Tuning an antibody against a bacterial glutaredoxin

The starting design was an antibody Fv whose loops sat mainly against a helical stretch of a bacterial glutaredoxin, a small redox protein.

Target sequence: MTPKIEVYTTKTCPYCVRAKALLKSRSIAFQEITIDPNDDLQWDALERRSGMQTVPQIFVDGKILGGYTDLADLDARDRLESLKAG

Starting design: VH: QVQLVESGGGVVRPGRSLRLSCAASGFTISNFWMNWVRQAPGKGLEWVAYILPNVNLKTYRDSVKGRFTISRDDSKNTLYLQMNSLRTEDTAVYYCAREPMLSDLDEDSEEGLSVWGLGTTVTVSS VL: DIVMTQSPLSLSVTPGEPASISCRSSQSLVHSDGKSFLDWYLQKPGHSPQLLIYLASNRASGVPDRFSGSGSGTEYTLKISRVEAEDVGVYYCMQNWKTPLTFGQGTKLEIK

The predicted pose of the binder on its target:
């Protein structure tokens, strides 16, 4: 089973660019979901799911993995392998 | 108080299956990296598998890939190790161990396998 | 896989004397943020392992200050300034840098 990976971003987000680049460099497929920074309903719904108030937010099968620094730390420790298709 | 208690060990013939359980109390297991580590009689420690916090992603040592499955049931606060196609070299005491979540690096406090269970013994013999 | 090599594999120490255990890794354990992902564990006879030192030099909660860890890169050392009878057991280093996580062979510490 290939995990479903979603990356929530905003239009102007340097860490979102880095997160997407990191995932691409490891051949990890993901769906980007861009949110409107001025849409309070989208932000409230996202925060309720994740407990996070910033982007990027990376979800795996609907559950929060973390943001860019969490992704980068996992990658540096070679712990992203399970995000690839099995 | 924080505690891990393993169960489900036993004596089985090669090729059989066992499921180990690790019941957690005093904390929520889905907030932590959960690991299985084993120790063959008279031997050193050997890491087996871990499962990531919050998500259903797992990694195994090569010698158990395809035979063992780590999982957790959040409603029971319990970690599992399903062991299929058991071999004599799987004979060991199996420990579950808790590891702090990496996303808390701002606090910079705790890393490593800080909480260990009591162990459960698996013997695979013909 | 990162190979962890401990030295010595066995120690016999007179109570009150210091002890030193070395751990070498086949590659660097240092993250870009400067942290060394090297832990030390003690397994007392008949017990589960317990964490002594994490991130090379930090004592875990409840660990006496006679235990200290040092090192970086590929070479790490655990020191016990004054060995006590309760320190008997097997000491393991472990790298938590790359998958698979790997332990050293263990160093058995005995009282002379």
């Amino acid at each position: 089973m290939t995990p479903k990976i979603e990356v929530y971003t905003t239009k102007t987000c340097p860490y979102c660019v880095r997160a997407k680049a990191l995932l691409k460099s490891r051949s990890i497929a993901f769906q980007e979901i861009t949110i409107d920074p001025n849409d309070d309903l989208q932000w409230d719904a996202l925060e309720r799911r994740s407990g996070m108030q910033t982007v990027p937010q990376i979800f795996v099968d609907g559950k929060i993995l973390g943001g860019y620094t969490d992704l980068a730390d996992l990658d540096a420790r070679d712990r992203l392998e399970s995000l690839k298709a099995g | 108080q924080v505690q891990l208690v393993e169960s489900g060990g036993g004596v089985v013939r090669p090729g059989r299956s066992l499921r180990l359980s690790c019941a957690a109390s005093g904390f929520t297991i889905s907030n932590f990296w959960m690991n299985w580590v084993r120790q063959a009689p008279g031997k050193g420690l050997e890491w087996v598998a871990y499962i990531l916090p919050n998500v259903n992603l797992k990694t195994y040592r090569d010698s158990v890939k395809g035979r063992f499955t780590i999982s957790r049931d959040d409603s029971k606060n319990t970690l599992y190790l399903q062991m299929n196609s058991l071999r004599t070299e799987d004979t060991a005491v199996y420990y579950c161990a808790r590891e702090p979540m990496l996303s808390d690096l701002d606090e910079d406090s705790e890393e490593g396998l800080s909480v260990w269970g009591l162990g459960t013994t698996v013997t695979v013999s013909s | 896989d990162i190979v962890m090599t401990q030295s010595p594999l066995s120690l016999s120490v007179t109570p009150g004397e210091p002890a030193s255990i070395s751990c070498r890794s086949s590659q660097s354990l240092v993250h870009s943020d400067g942290k060394s992902f090297l832990d030390w564990y003690l397994q007392k006879p008949g017990h589960s392992p317990q964490l002594l030192i994490y991130l090379a030099s930090n004592r875990a909660s409840g660990v006496p200050d006679r235990f200290s860890g040092s090192g970086s890169g590929t070479e790490y050392t655990l020191k016990i300034s004054r060995v006590e009878a309760e320190d008997v057991g097997v000491y393991y280093c472990m790298q938590n840098w790359k998958t698979p996580l790997t332990f050293g062979q263990g160093t058995k510490l005995e009282i002379k």

Numbering runs sequentially along each chain, not by an antibody scheme. Binder residues are marked heavy or light, and all others belong to the target. Every structure and binding effect here is a computed estimate that would need testing at the bench.

The interface centred on the target's R77 and R79. Heavy E99 formed salt bridges with both, and light N96 hydrogen-bonded to both. Around R77 lay heavy L102, light F37, light W97 and the salt-bridging heavy E111, while heavy W33 and heavy Y50 rested against R79. To one side, heavy V55 met the strand residues V60, K63 and L65. Each mutant was compared with the reference, the best design up to that point.

For light K98R, the model expected binding to fall. This CDR-L3 lysine had hydrogen-bonded to the backbone of A76 and leaned on the loop residue D78. Arginine keeps the charge but has a broader, flatter tip, which may have fitted less well, though the mutant could not be placed reliably enough to tell.

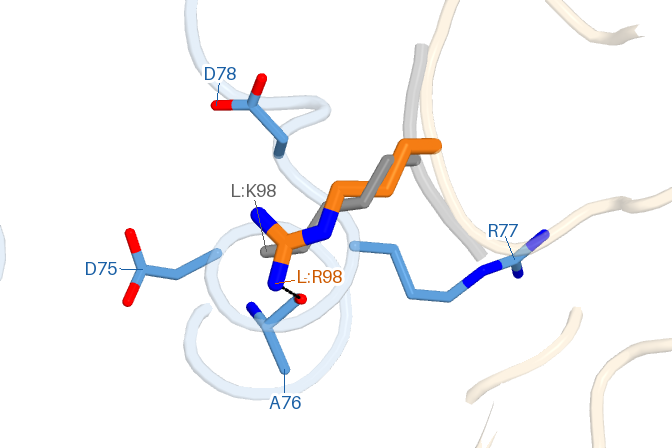
Light K98R near target A76 and D78, with the old side chain gray, the new one orange and target residues blue. Dashes in these pictures mark polar contacts in a single prediction; some don't hold up in repeat predictions, and the text doesn't count them.

What heavy W33R produced was much weaker predicted binding. The CDR-H1 tryptophan had lain against L74 and R79. No dependable structure emerged for the mutant, but replacing an aromatic face with a positive charge beside a target arginine plausibly cost packing and added repulsion.

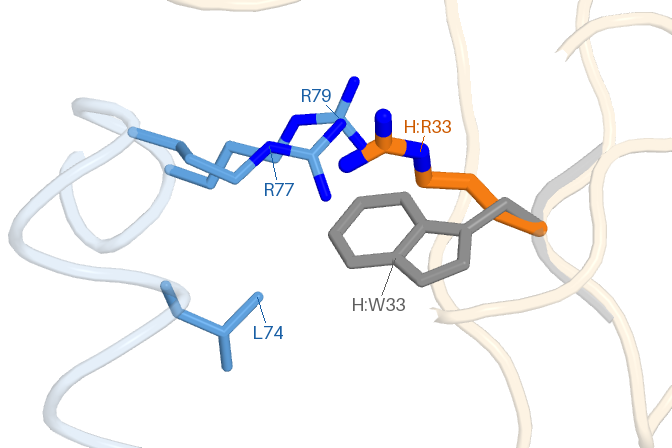
Heavy W33R, overlaid on the earlier design's pose, with target L74, R77 and R79.

With heavy L57V, predicted binding went down. The CDR-H2 leucine had reached a largely nonpolar patch made of P3, V60, S82 and L83. Valine is also hydrophobic but shorter, so it may have fallen short of that patch. Its actual position remained uncertain.

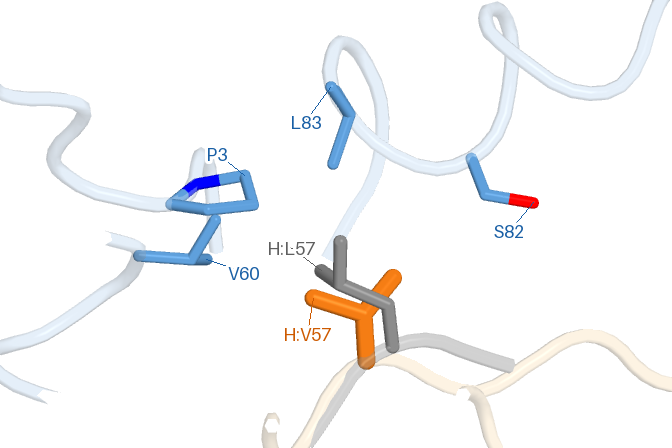
Heavy L57V with target P3, V60, S82 and L83.

For light K98M, binding was expected to fall sharply. Methionine resembles lysine in length but lacks the charged amine, so it can neither donate a side-chain hydrogen bond to A76 nor complement the acidic D78. The model again settled on no clear arrangement. Together with the arginine result, this suggested that both charge and shape mattered here.

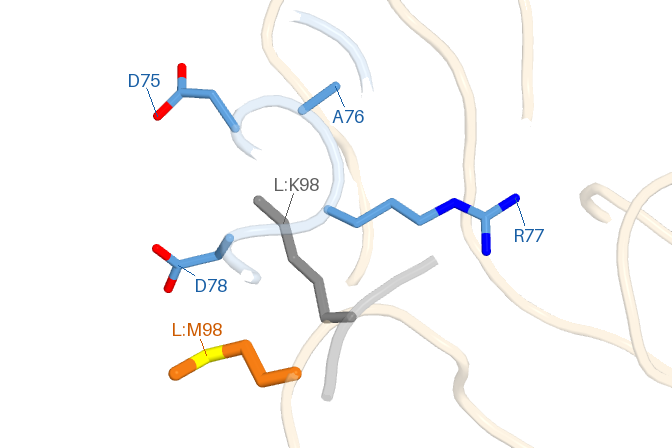
Light K98M beside target D75, A76, R77 and D78.

What heavy D104R produced, in the model, was tighter binding. The CDR-H3 aspartate had made no lasting contact with the target. Arginine formed a salt bridge with D70 and a hydrogen bond to the backbone of L65, while neighbouring heavy S103 settled against D70. A long, positive side chain probably suited this acidic spot better than a short, negative one. This mutant became the reference.

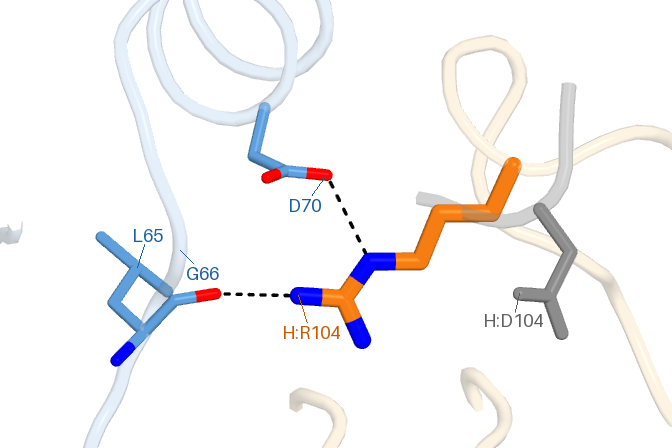
Heavy D104R with target L65, G66 and D70.

With light F37L, predicted binding stayed about where it was. The CDR-L1 phenylalanine had pressed against R77, which the smaller leucine only grazed. Heavy E111 also lost its salt bridge to R77, and heavy S103 its contact with D70. The contacts did not explain why these losses cost so little. The reference kept its phenylalanine.

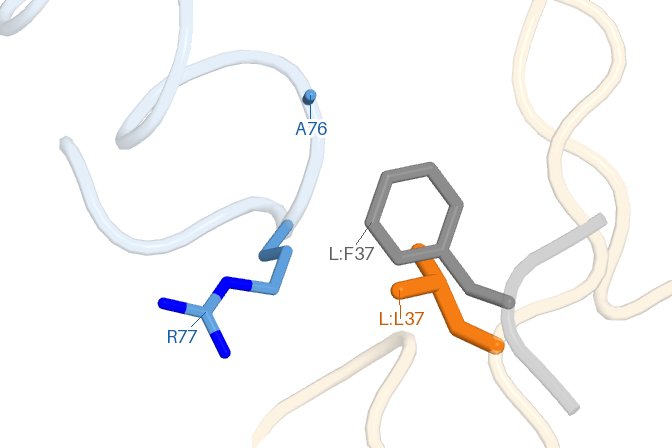
Light F37L beside target A76 and R77.

For heavy W33Y, the model expected binding to rise. Tyrosine gave up tryptophan's contact with L74 but stayed against R79 and added a hydrogen bond to it. Unlike the arginine tried here, it kept an aromatic ring and offered an oxygen able to accept a hydrogen bond, a likely reason for the difference. The mutation was carried forward.

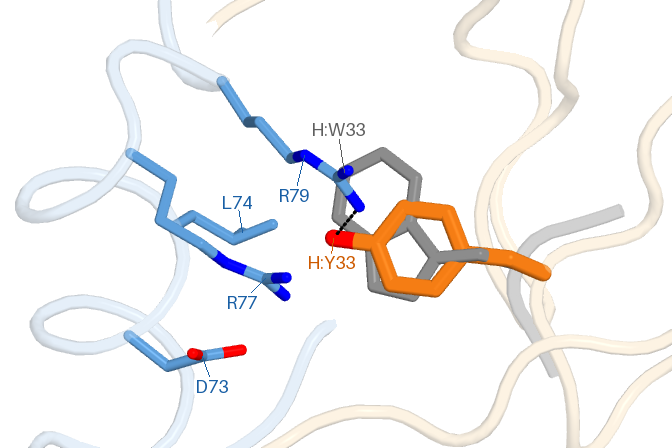
Heavy W33Y with target D73, L74, R77 and R79.

What came of heavy E99D was far weaker computed binding. The CDR-H3 glutamate had paired with R77 and R79, whereas aspartate held no stable target contact. The charge is the same, so being one carbon shorter probably left it out of reach. Changes also spread across the interface: heavy M101 and heavy S103 lost contacts with D70, and heavy L57 left V60. New hydrogen bonds, including heavy K58 to S82 and light H31 to D73, did not make up the difference.

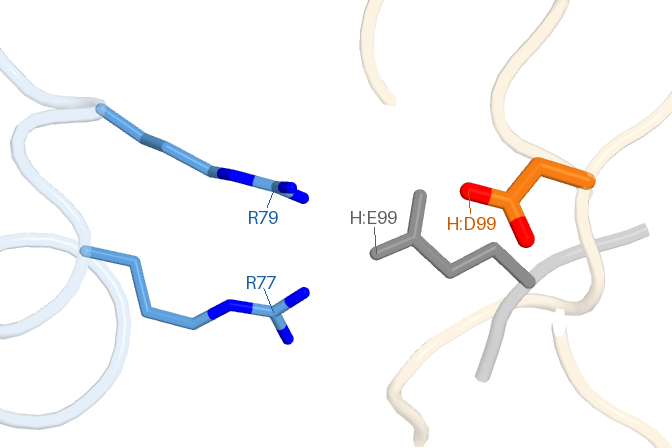
Heavy E99D with target R77 and R79.

When light F37L was tried again, now alongside heavy Y33, predicted binding went up. Leucine still only brushed R77, but this time light H31 and light K98 closed against that arginine, and light H31 hydrogen-bonded to D73. Meanwhile heavy E99 lost its salt bridge to R77, heavy Y33 its packing against R79, and heavy L57 its contact with V60. The smaller side chain may have let the light-chain loops settle differently, and its value evidently depended on the surrounding design. This mutant became the reference.

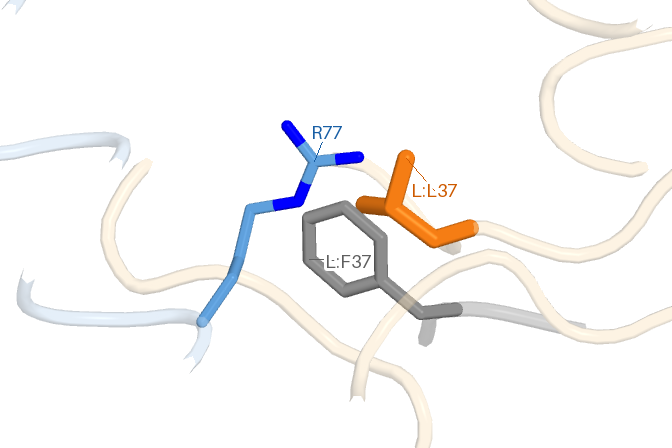
Light F37L next to target R77.

For light T99D, binding was predicted to rise. The CDR-L3 threonine had scarcely reached R77 and R79. Aspartate lay against R79 and formed a salt bridge with it, and light L37 came into fuller contact with R77. Heavy E99 lost its own bridge to R79, and light N96 a hydrogen bond to R77. In effect R79 changed acidic partners, perhaps for a better-placed one. The mutation joined the reference.

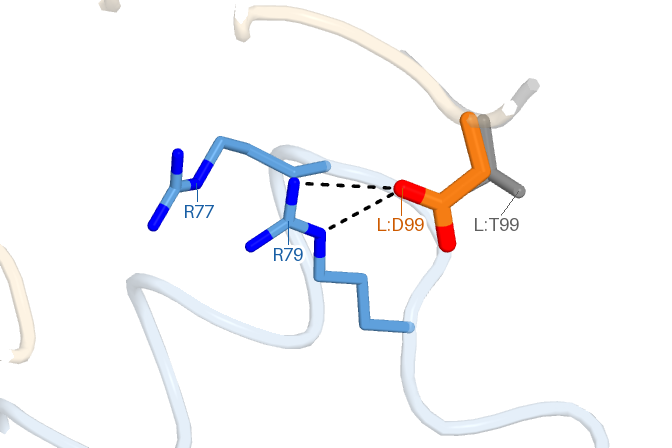
Light T99D with target R77 and R79.

What light N96Q produced was weaker modelled binding. The CDR-L3 asparagine had made a backbone hydrogen bond to R77 and had also hydrogen-bonded to R79. Glutamine kept only the backbone bond. Its extra carbon probably carried the same amide group out of position for R79.

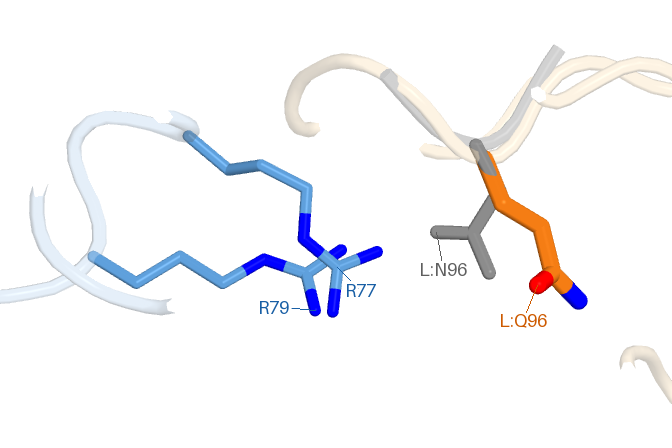
Light N96Q beside target R77 and R79.

With heavy R104K, predicted binding went down. Lysine preserved the salt bridge with D70 but lost arginine's packing there and its hydrogen bond to the L65 backbone, although heavy S103 gained a contact with T69. Charge therefore seemed only part of the requirement, since arginine's branched tip can serve a carboxylate and a backbone carbonyl at once.

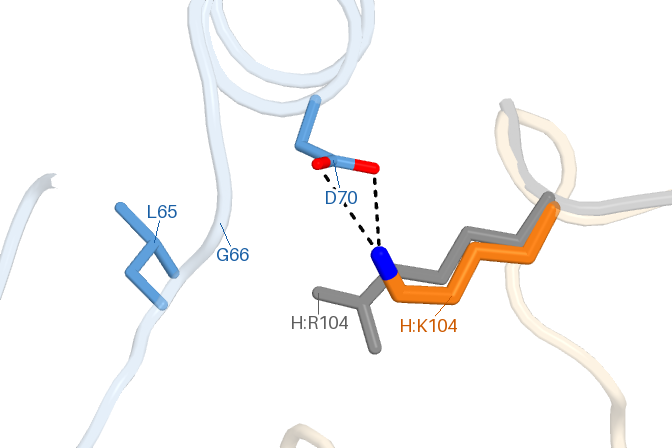
Heavy R104K with target L65, G66 and D70.

For light L37D, the model expected binding to fall. Aspartate replaced leucine's packing against R77 with a salt bridge, and light K98 regained its hydrogen bond to the A76 backbone. However, heavy L102 came away from D73 and R77, and heavy S103 no longer nestled against D70. The new charge pair may not have repaid the lost packing and the cost of stripping water from a carboxylate.

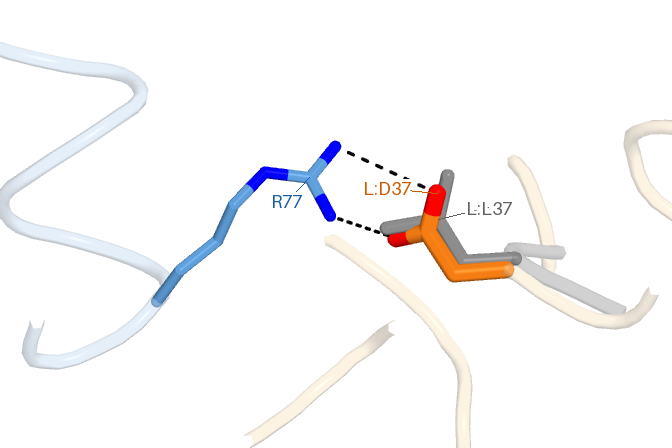
Light L37D next to target R77.

What heavy S103R produced was much weaker predicted binding. The small CDR-H3 serine had sat against D70 and hydrogen-bonded to it. Arginine found no steady partner despite the acidic residues nearby. Heavy M101 lost its hold on D70 and L74, and heavy L102 on D73, although the bond from light K98 to A76 returned. The position was probably too tight for arginine, which then disturbed its neighbours.

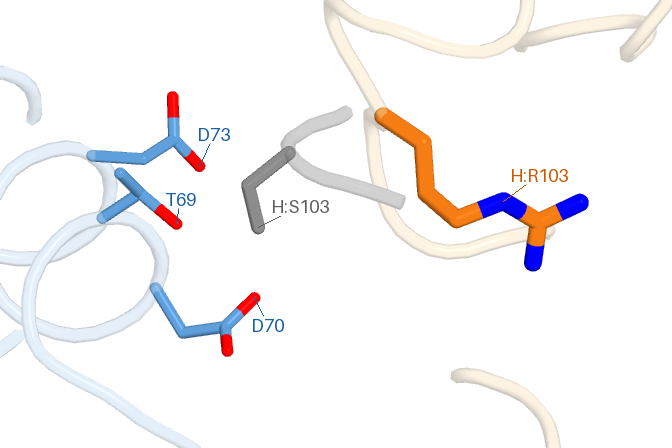
Heavy S103R with target T69, D70 and D73.

With heavy L102N, computed binding went down steeply. The CDR-H3 leucine had spanned D73 and R77, a helical turn apart. Asparagine touched only R77, and the bond from light K98 to A76 again reappeared without rescuing the mutant. Even charged side chains have nonpolar stems, which leucine probably covered better than a polar amide could.

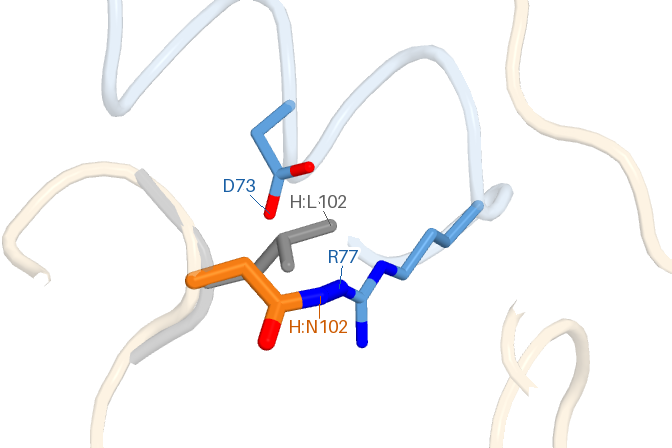
Heavy L102N with target D73 and R77.

The best design overall carried heavy W33Y, heavy D104R, light F37L and light T99D. It was predicted to bind far better than the start, and its interface was modelled with confidence.

Final design: VH: QVQLVESGGGVVRPGRSLRLSCAASGFTISNFYMNWVRQAPGKGLEWVAYILPNVNLKTYRDSVKGRFTISRDDSKNTLYLQMNSLRTEDTAVYYCAREPMLSRLDEDSEEGLSVWGLGTTVTVSS VL: DIVMTQSPLSLSVTPGEPASISCRSSQSLVHSDGKSLLDWYLQKPGHSPQLLIYLASNRASGVPDRFSGSGSGTEYTLKISRVEAEDVGVYYCMQNWKDPLTFGQGTKLEIK

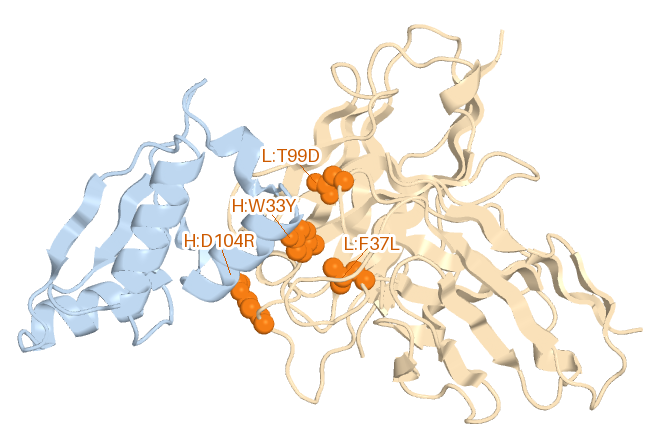
The whole final complex, with the target pale blue, the binder pale orange and side chains that differ from the start as orange spheres.

Against this target, the predictions favored a binder that surrounds R77 and R79 with both packing and well-placed polar groups. For R79, that meant tyrosine at heavy 33, asparagine at light 96 and aspartate at light 99, supported by heavy Y50. For R77, it meant leucine at heavy 102 and, once heavy Y33 was present, at light 37. Glutamate was strongly preferred to aspartate at heavy 99 when tested, although its salt bridges were absent from the final model. Around D70, the predictions favored a small hydrogen-bonding serine at heavy 103 and an arginine at heavy 104 that also reaches the L65 backbone. Lysine at light 98 suited the loop at D78, and leucine at heavy 57 suited the nonpolar patch around L83.

The predictions argued against arginine at heavy 33 or heavy 103, polar replacements for the leucines beside R77, and removal of the charge at light 98. They also warned against assuming that a conservative swap is harmless, because at heavy 57, 99 and 104 and at light 96 and 98, similar chemistry with a different length or shape weakened the expected binding.